# Mutating a minibinder against a Kitasatospora PknH-like domain

The target was a PknH-like extracellular domain-containing protein from Kitasatospora, possibly just one domain of it.

Target sequence: MDSAANWQQQGYVSSFQTPAIQDSFTFADSADAQSAYRALLTAMDGCQDRSQTLQTNAKITADAKVTKTATSTDGTAYTRVWTGVAGISAPGPQTDHVYFVQRGSVLTVLQYGVPAGTDGDRSQTVSDDQAALAALSNGLDTPAAG

Starting minibinder, 76 residues: MKTYDDLTPEEKEKVEKLLERYSEKQRKKIKKELEKYLPKVKNPIELENAAIRAIVYVVSDGFFEELDEELEKFIR

The predicted pose of the binder on its target:
């Protein structure tokens, strides 16, 4: 497992008015970046169980579902659908998004959540996730919604 | 050890703007999380990033914090 030569994390508020984190890792070469990308995808296979463990440890209903929602040439998108509890986390139904994109020696990870009812008509679909992957692959700093 | 109360009024106002949509109970948790990062904050941009990270970690019930811990395994 090779370490990244450079790592930057940037916070911002998405077009959905939700906080988001974007990580950019630059590796020594593309093989190292691809190896890290694949390792993260493998780690995501266990994230539903880990998310439910977090909920159980917090003594709330363990209803988290983690689903791979899109793939592209360079990236993979997941959602985590769960119900939060006021005072512990974001309240009510939540959809968290995680996007992984690797191109050349760079691996980018974008993370944010979208609470239900934040904008009546706003929804995340498979086509929205494909657009987000494409935007990240083109080197954009923001989600496709911008 | 730097705490939230050690921030200047201008710094607090910036953070409070980010927190205004959250409940008082959530704000307390977010501020406690933010305090973990304050010793390394050197400028207003880093303060904003630290506050957003604290928000994301608290509102996601720790899921994004665990994801970042997996990411950190590739950084040495």
């Amino acid at each position: 497992m090779d370490s990244a030569a450079n790592w930057q994390q940037q916070g911002y508020v998405s077009s959905f008015q939700t906080p988001a984190i974007q990580d950019s890792f630059t590796f020594a070469d593309s093989a190292d970046a691809q190896s890290a990308y694949r390792a993260l995808l493998t780690a995501m296979d266990g994230c539903q169980d880990r998310s439910q463990t977090l909920q159980t440890n917090a003594k709330i209903t363990a209803d988290a579902k983690v689903t791979k929602t899109a793939t592209s040439t360079d990236g993979t998108a997941y959602t985590r659908v769960w119900t939060g509890v006021a005072g512990i986390s974001a309240p009510g139904p939540q959809t968290d998004h995680v996007y992984f994109v690797q191109r050349g020696s760079v691996l980018t990870v974008l993370q944010y959540g979208v609470p239900a009812g934040t904008d009546g008509d706003r929804s995340q679909t498979v086509s929205d996730d494909q657009a987000a992957l494409a935007a990240l692959s083109n080197g954009l700093d923001t989600p496709a919604a911008g | 050890m730097k705490t939230y109360d050690d921030l200047t009024p201008e710094e607090k106002e910036k953070v409070e703007k980010l927190l205004e949509r959250y409940s008082e109970k959530q704000r307390k948790k977010i501020k406690k999380e933010l305090e973990k990062y304050l010793p390394k904050v050197k400028n207003p941009i880093e303060l904003e990033n630290a506050a957003i990270r604290a928000i994301v970690y608290v509102v996601s019930d720790g899921f994004f914090e665990e994801l970042d811990e997996e990411l950190e395994k590739f950084i040495r």

The site spanned the target's strands and neighbouring helical and loop residues. Binder helix 3 lay over target Pro19 and Ile21, and the loop after it approached target Arg80 and Trp82. Binder helix 4 met both helical target residues, such as Leu40, Cys47 and Arg50, and strand residues, such as Phe25, Val98 and Gln111.

No measurements back the structures or binding outcomes below; all are computed predictions.

## 1. R53T/D61Y/F64L

In the R53T/D61Y/F64L mutant, predicted recognition of the target was far poorer than in the starting design, which remained the working design. Binder Arg53 had hydrogen-bonded to target Gln9, Asp61 had rested against target Trp82 and Ser89, and Phe64 against target Asp96, Gln111 and Tyr112. The mutant could not be placed reliably, and with helix 3, the loop and helix 4 changed together, no single cause stood out.

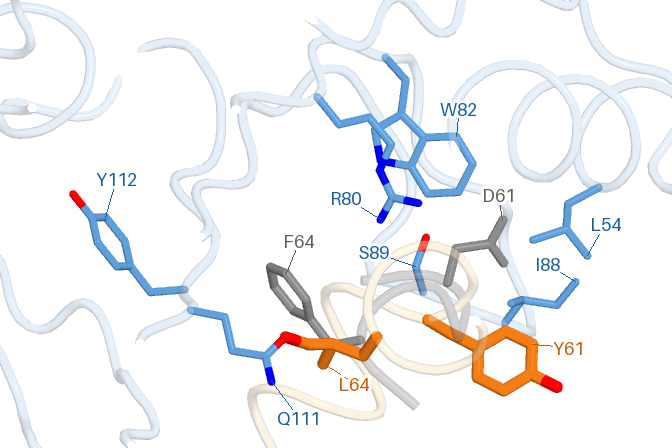
D61Y and F64L near target Arg80, Trp82 and Gln111, with old side chains gray, new ones orange and target residues blue. In every panel, a dashed line is a polar contact in that particular model; some don't hold up in repeat predictions, and the text doesn't count them.

## 2. L71Y/F74Y

One would expect L71Y/F74Y to bind more weakly than the working design. On binder helix 4, Leu71 had contacted target Phe25, Leu40 and Val109, and Phe74 target Met1, Ala36, Ala39 and Leu40. No trustworthy pose emerged, but such a greasy surface would plausibly leave tyrosine hydroxyls short of hydrogen-bond partners.

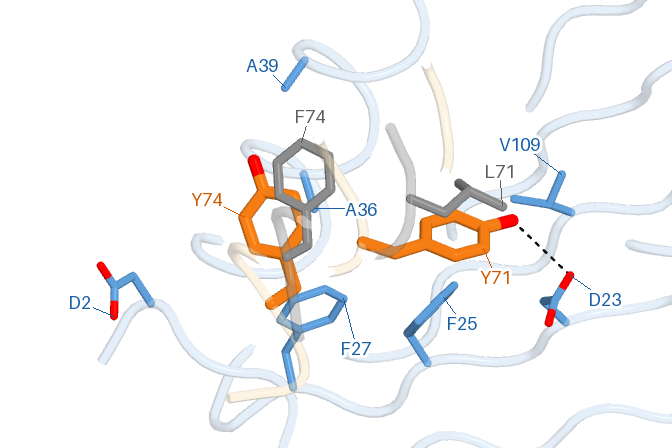
L71Y and F74Y among target Phe25, Phe27, Ala36 and Val109.

## 3. I55P/V56E/L71I

Following I55P/V56E/L71I, predicted binding was greatly reduced. Binder Ile55 and Val56 had covered target Pro19, with Val56 also reaching Ile21. The new geometry was uncertain, though each mutation carried a risk: proline could disrupt helix 3, glutamate put charge against a nonpolar patch, and isoleucine changed the shape facing target Phe25.

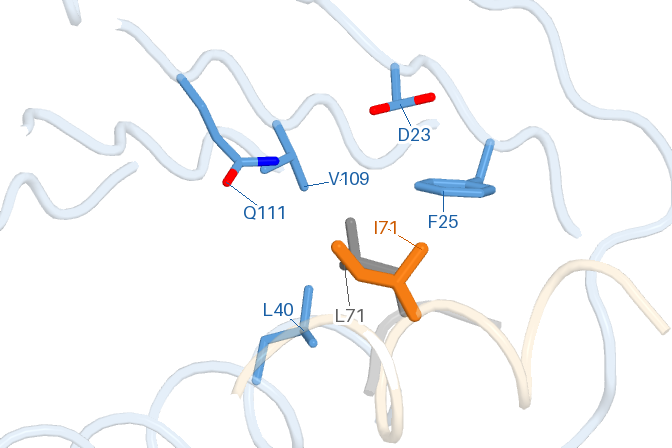
L71I beside target Phe25, Leu40 and Val109.

## 4. F64W/E70D

In F64W/E70D, modelled recognition was poorer than in the working design. Binder Glu70 had only grazed target Leu40 and Ala43, whereas Phe64 sat against the target's strands. Tryptophan may have been too bulky there, and aspartate tends to destabilize helices, but no dependable complex was available to check either idea.

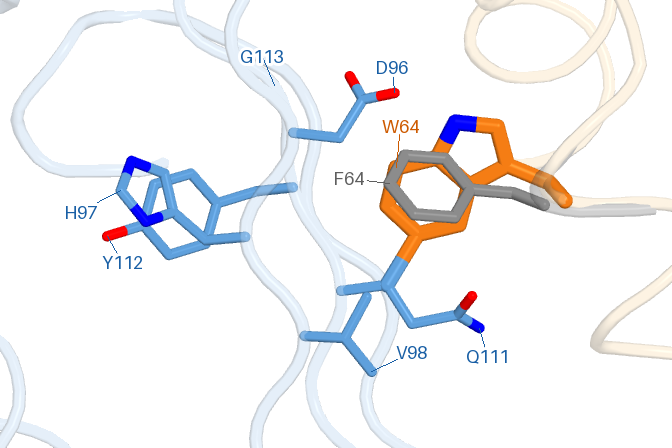
F64W with target Asp96, Val98, Gln111 and Tyr112.

## 5. Y22K/R53W/E72L

Y22K/R53W/E72L would be expected to bind much more weakly than the working design. Binder Tyr22, in a loop, had hardly reached target Pro19, and Glu72 on helix 4 had leaned on target Trp7. Exchanging flexible Arg53 for a rigid ring may have spoiled its fit at target Gln9 and Ile21, although the mutant's placement was unresolved.

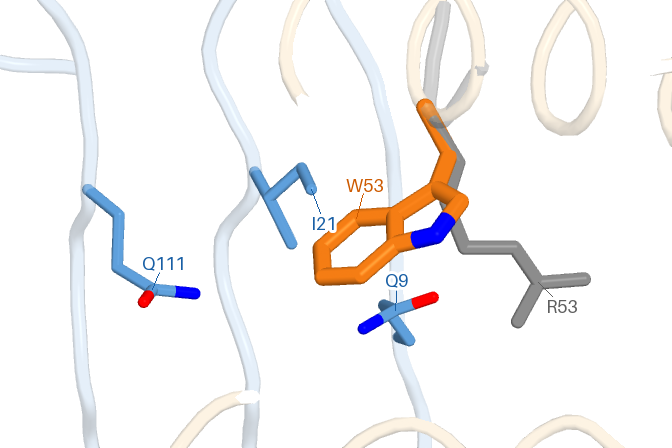
R53W overlaid on the working design's pose, near target Gln9, Ile21 and Gln111.

## 6. R21E/E72K/R76E

After R21E/E72K/R76E, computed binding fell sharply. All were charge reversals. Binder loop residue Arg21 had hydrogen-bonded to the backbone of target Gln17, Glu72 had met target Trp7, and terminal Arg76 had just brushed target Ser3. Glutamate cannot replace arginine as a hydrogen-bond donor, which offered a possible explanation in the absence of a reliable pose.

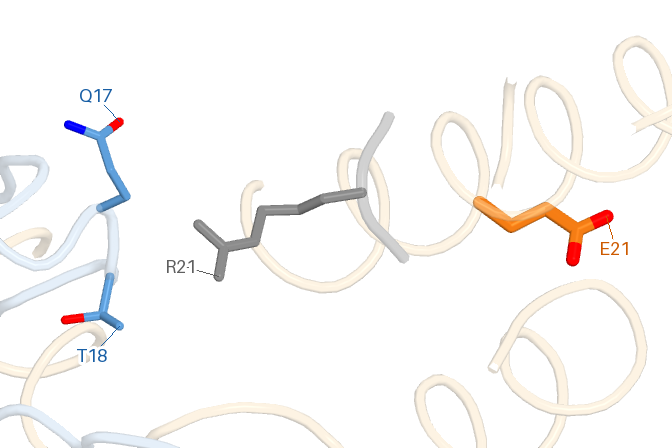
R21E overlaid on the working design's pose, beside target Gln17 and Thr18.

## 7. D68H/E70F

In D68H/E70F, predicted recognition was about equal to that of the working design. Binder Asp68 had hydrogen-bonded to target Gln9 and Gln111 while sitting near the like charge of Asp23. His68 bonded to target Asp23 and Gln111, and Phe70 settled against target Ala39, Leu40 and Ala43. Binder Leu67 lost its contact with target Gln111, while helix 3 gained contacts. The attractive-looking changes did not explain the tie, and neither mutation was kept.

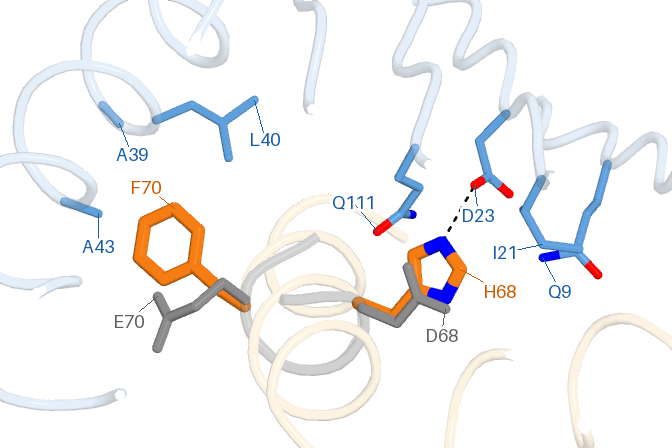
D68H and E70F with target Asp23, Leu40, Ala43 and Gln111.

## 8. K29I/D61S/F63N

One would expect far weaker binding from K29I/D61S/F63N than from the working design. Lys29 on binder helix 2 had hydrogen-bonded to the backbone of target Ile88, Asp61 had adjoined target Trp82, and Phe63 on helix 4 had nestled against target Cys47, Ser51 and Arg80. No convincing complex resulted; losing the lysine's donor group and shrinking the other side chains may each have contributed.

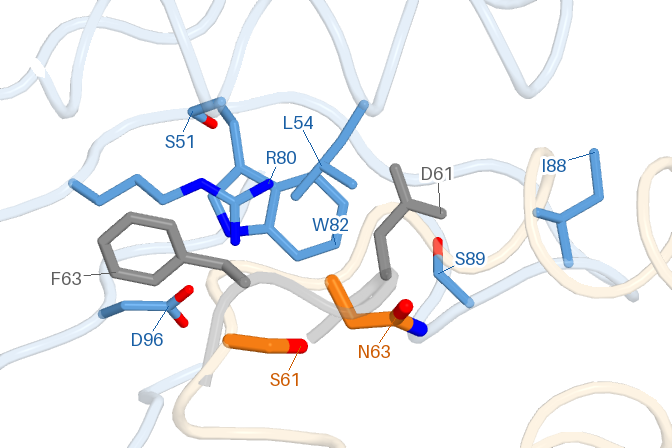
D61S and F63N overlaid on the working design's pose, near target Ser51, Arg80 and Trp82.

## 9. V59R/E70I

Following V59R/E70I, predicted binding was enhanced, and this mutant became the working design. At the end of binder helix 3, Arg59 kept valine's packing and backbone hydrogen bond with target Ala90 and also reached Pro19. Binder Ile70 lay against target Ala43 and Arg50, where glutamate had scarcely engaged the target helix. Better nonpolar packing probably helped, but the credit could not be divided between the mutations.

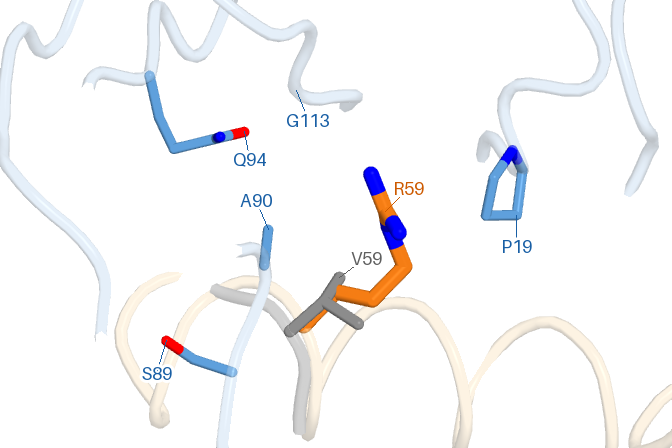
V59R beside target Pro19, Ser89 and Ala90.

## 10. Y22F/V56I/F63L

In Y22F/V56I/F63L, computed recognition was far poorer than in the new working design. Binder Tyr22 had been peripheral, but Val56 had fitted against target Pro19, Ala20 and Ile21, and Phe63 against target Cys47, Ser51 and Arg80. That such conservative swaps left the pose uncertain suggested that shape mattered as well as hydrophobicity.

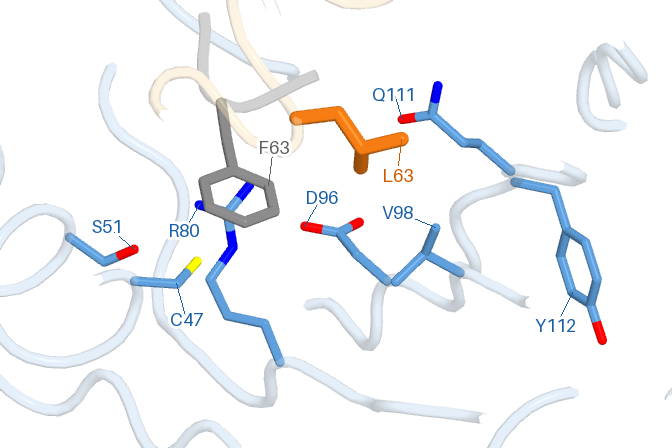
F63L among target Cys47, Ser51, Arg80 and Val98.

## 11. F64L/E66M

F64L/E66M would be expected to bind less tightly than the working design. Binder Leu64 only skimmed target Gln111, giving up phenylalanine's packing across Asp96, Gln111 and Tyr112. Nearby on helix 4, Met66 replaced a salt bridge to target Arg50 with packing against Arg50 and Leu54. A new salt bridge from binder Asp61 to target Arg80 evidently did not compensate. The missing ring seemed the likelier cost, though it was not tested alone.

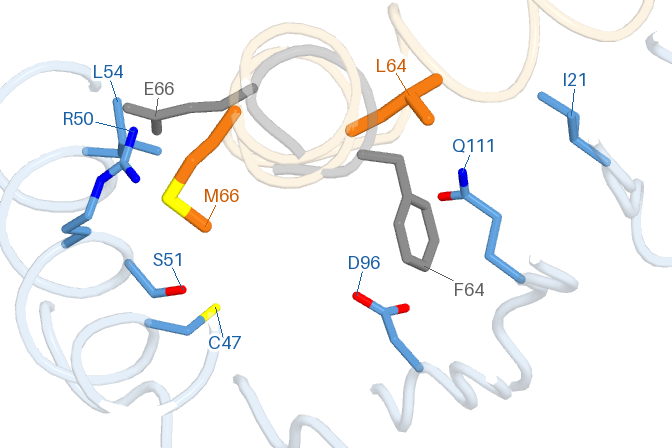
F64L and E66M with target Arg50, Leu54, Asp96 and Gln111.

## 12. Q26L/R53N/F63Y

With Q26L/R53N/F63Y, modelled binding was greatly reduced. Gln26 on binder helix 2 had touched target Gly87 and Ile88, and Arg53 had lain along target Gln9 and Ile21. Asparagine may have lacked the reach, and a hydroxyl on the Phe63 ring may not have fitted near target Cys47 and Arg80. The mutant's own contacts could not be assigned.

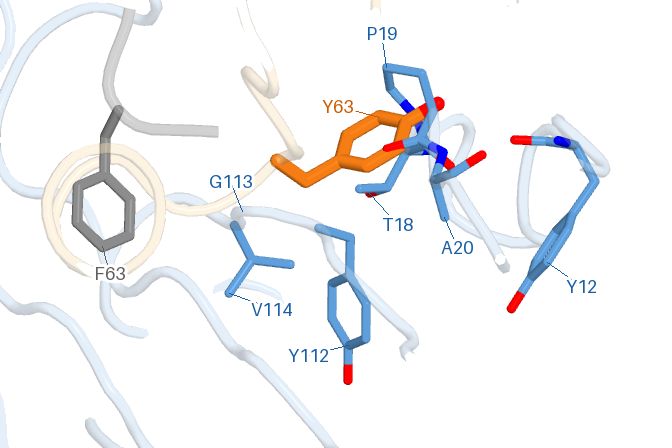
F63Y overlaid on the working design's pose, with target Tyr12, Pro19 and Tyr112.

## 13. R53L/L67F/I70A

In R53L/L67F/I70A, predicted recognition was much poorer than in the working design. Leu67 on binder helix 4 had contacted target Val98 and Gln111, where phenylalanine might have been crowded. Ala70 offered less surface to target Ala43, and Arg53 was again missing. Without a credible pose, any of these could have been responsible.

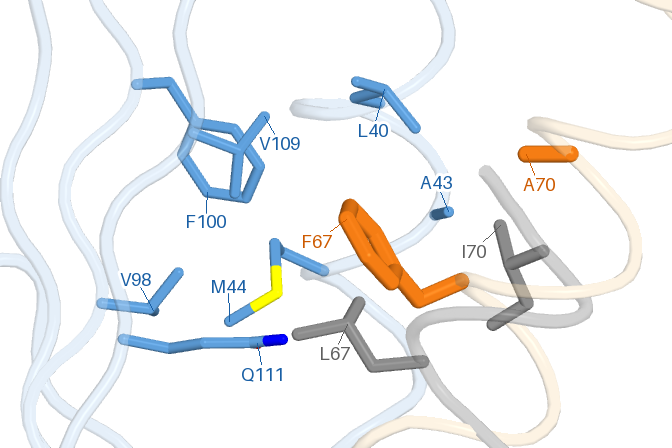
L67F and I70A near target Ala43, Met44, Val98 and Gln111.

## 14. R59D/E66K

One would expect R59D/E66K to bind far more weakly than the working design. Binder Arg59 had spanned target Pro19 and Ala90, and Glu66 had paired with target Arg50. The new arrangement was unclear, but aspartate probably fell short of that proline, while lysine would bring a positive charge toward the target's arginine.

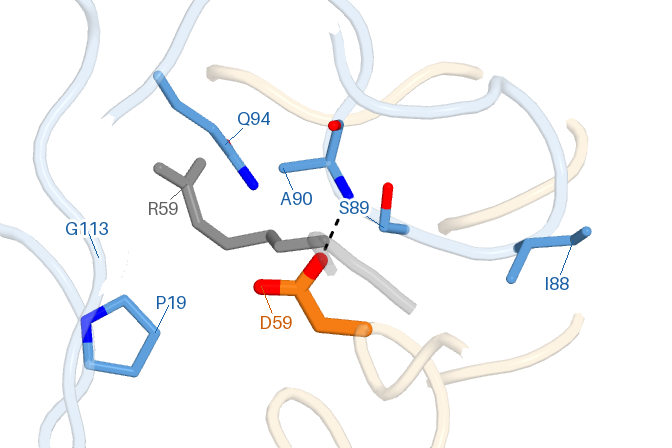
R59D beside target Pro19, Ser89 and Ala90.

## 15. I52L/R53L/D61E

Following I52L/R53L/D61E, computed binding dropped steeply. Ile52 on binder helix 3 had covered target Gly11, Tyr12 and Pro19, Arg53 had reached target Gln9 and Ile21, and Asp61 had sat by target Trp82 and Ser89. No pose was secure enough to distinguish the loss of arginine from altered branching at 52 or a longer acid at 61.

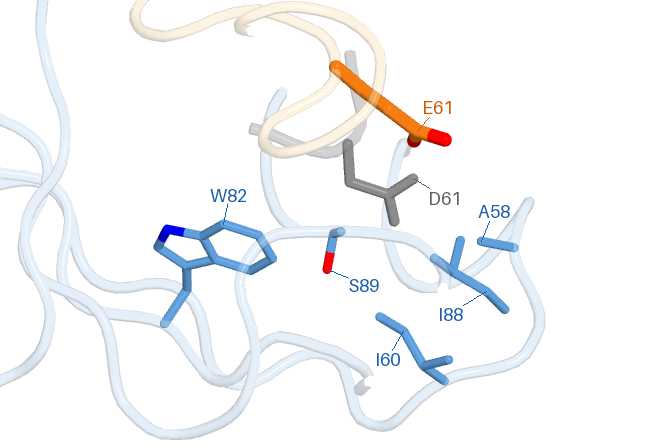
D61E overlaid on the working design's pose, near target Trp82, Ile88 and Ser89.

## 16. S60L/L71V

In S60L/L71V, modelled recognition was far poorer than in the working design. Binder loop residue Ser60 had hydrogen-bonded through its backbone to target Arg80. Leucine might have distorted that loop, and Val71 might have left a gap against target Phe25, Leu40 and Val109, though the complex was too uncertain to tell.

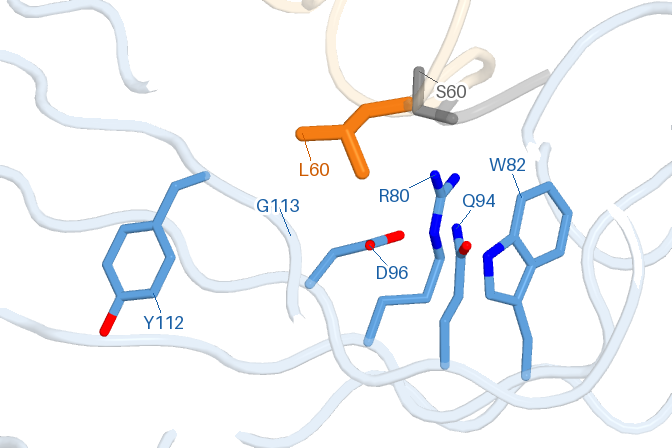
S60L with target Arg80, Trp82 and Asp96.

## 17. R53V/F63Y

R53V/F63Y would be expected to bind much less tightly than the working design. The binder shifted, and Val53 made no lasting contact where arginine had met target Gln9 and Ile21. Binder Tyr63 left target Cys47 and Ser51 and hydrogen-bonded to the backbone of Pro19, while binder Asn49 lost its bond to target Gly11. The new contacts apparently came at the expense of the original fit.

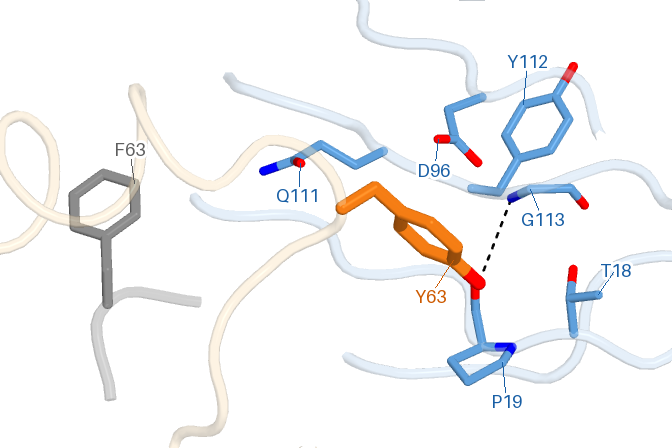
F63Y with the earlier binder overlaid on the mutant's pose, near target Pro19, Asp96 and Tyr112.

## 18. E66F/L67I/R76N

After E66F/L67I/R76N, predicted binding was enhanced, and all three mutations entered the working design. Binder Phe66 traded the salt bridge with target Arg50 for packing against Cys47 and Arg50. Ile67 kept target Gln111 and met Met44 instead of Val98, and Asn76 hydrogen-bonded to target Ser3, which arginine had only brushed. Binder Asp61 also gained a salt bridge to target Arg80. Fuller coverage of the target helix may have helped, but no mutation was isolated.

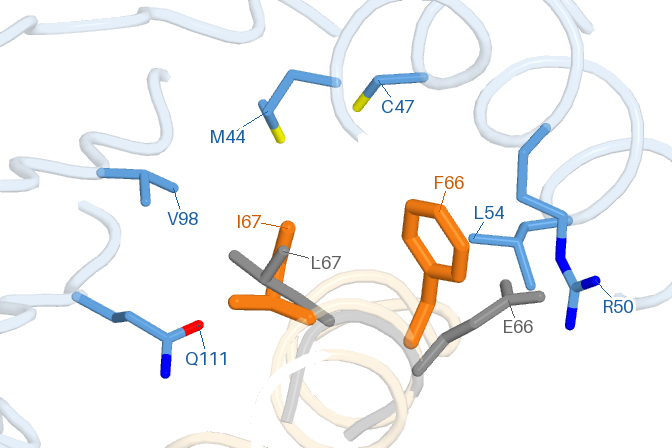
E66F and L67I among target Met44, Cys47, Arg50 and Gln111.

## 19. D61L/I70E

In D61L/I70E, predicted recognition was far poorer than in the updated working design, which was retained. Binder Asp61 had paired with target Arg80 beside Trp82, a charge interaction leucine cannot make. Ile70, which had contacted target Ala43, reverted to the starting glutamate. Both losses were plausible causes, with no reliable pose to separate them.

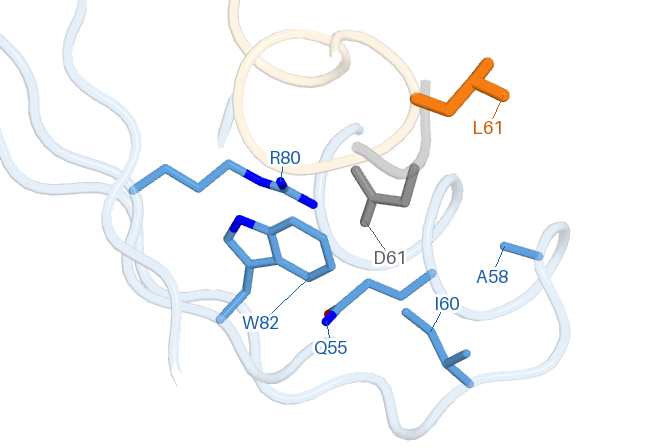
D61L overlaid on the working design's pose, near target Ile60, Arg80 and Trp82.

## What this target wants from a binder

The best design was mutant 18, carrying V59R/E66F/L67I/E70I/R76N. It had a confidently modelled interface and was predicted to bind far better than the start.

Final sequence: MKTYDDLTPEEKEKVEKLLERYSEKQRKKIKKELEKYLPKVKNPIELENAAIRAIVYVRSDGFFEFIDEILEKFIN

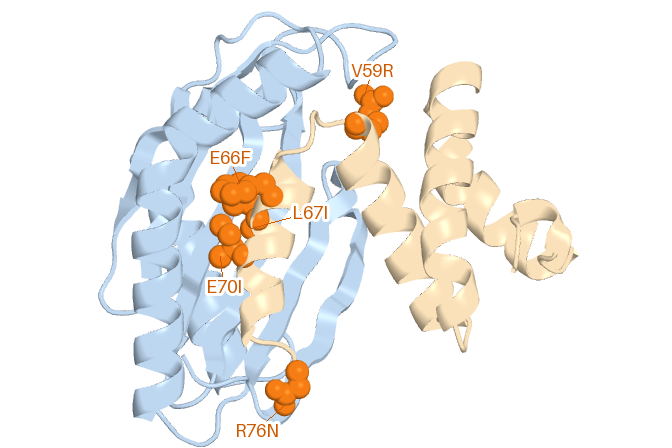
The final complex, with the target pale blue, the binder pale orange and side chains that differ from the start as orange spheres.

The predictions favored a broad hydrophobic face on binder helix 4: phenylalanine at 63, 64 and 74, leucine at 71, and Phe66, Ile67 and Ile70 against the target helix from Ala43 to Arg50. On binder helix 3, they favored aliphatic Ile52, Ile55 and Val56 over target Pro19, with long arginine side chains at 53 and 59. The preferred polar contacts included binder Asp61 with target Arg80, Asn76 with target Ser3, and binder Arg21, Lys29 and Asn49 with the target backbone.

They disfavored every mutant that replaced binder Arg53, Val56, Asp61, Phe63, Phe64 or Leu71, even conservatively, as well as those with proline in helix 3, charge reversals or an acid at 70. Since mutations always came in groups, these preferences were inferred from combinations. Overall, the predictions favored preserving the central contacts and extending the packing around them.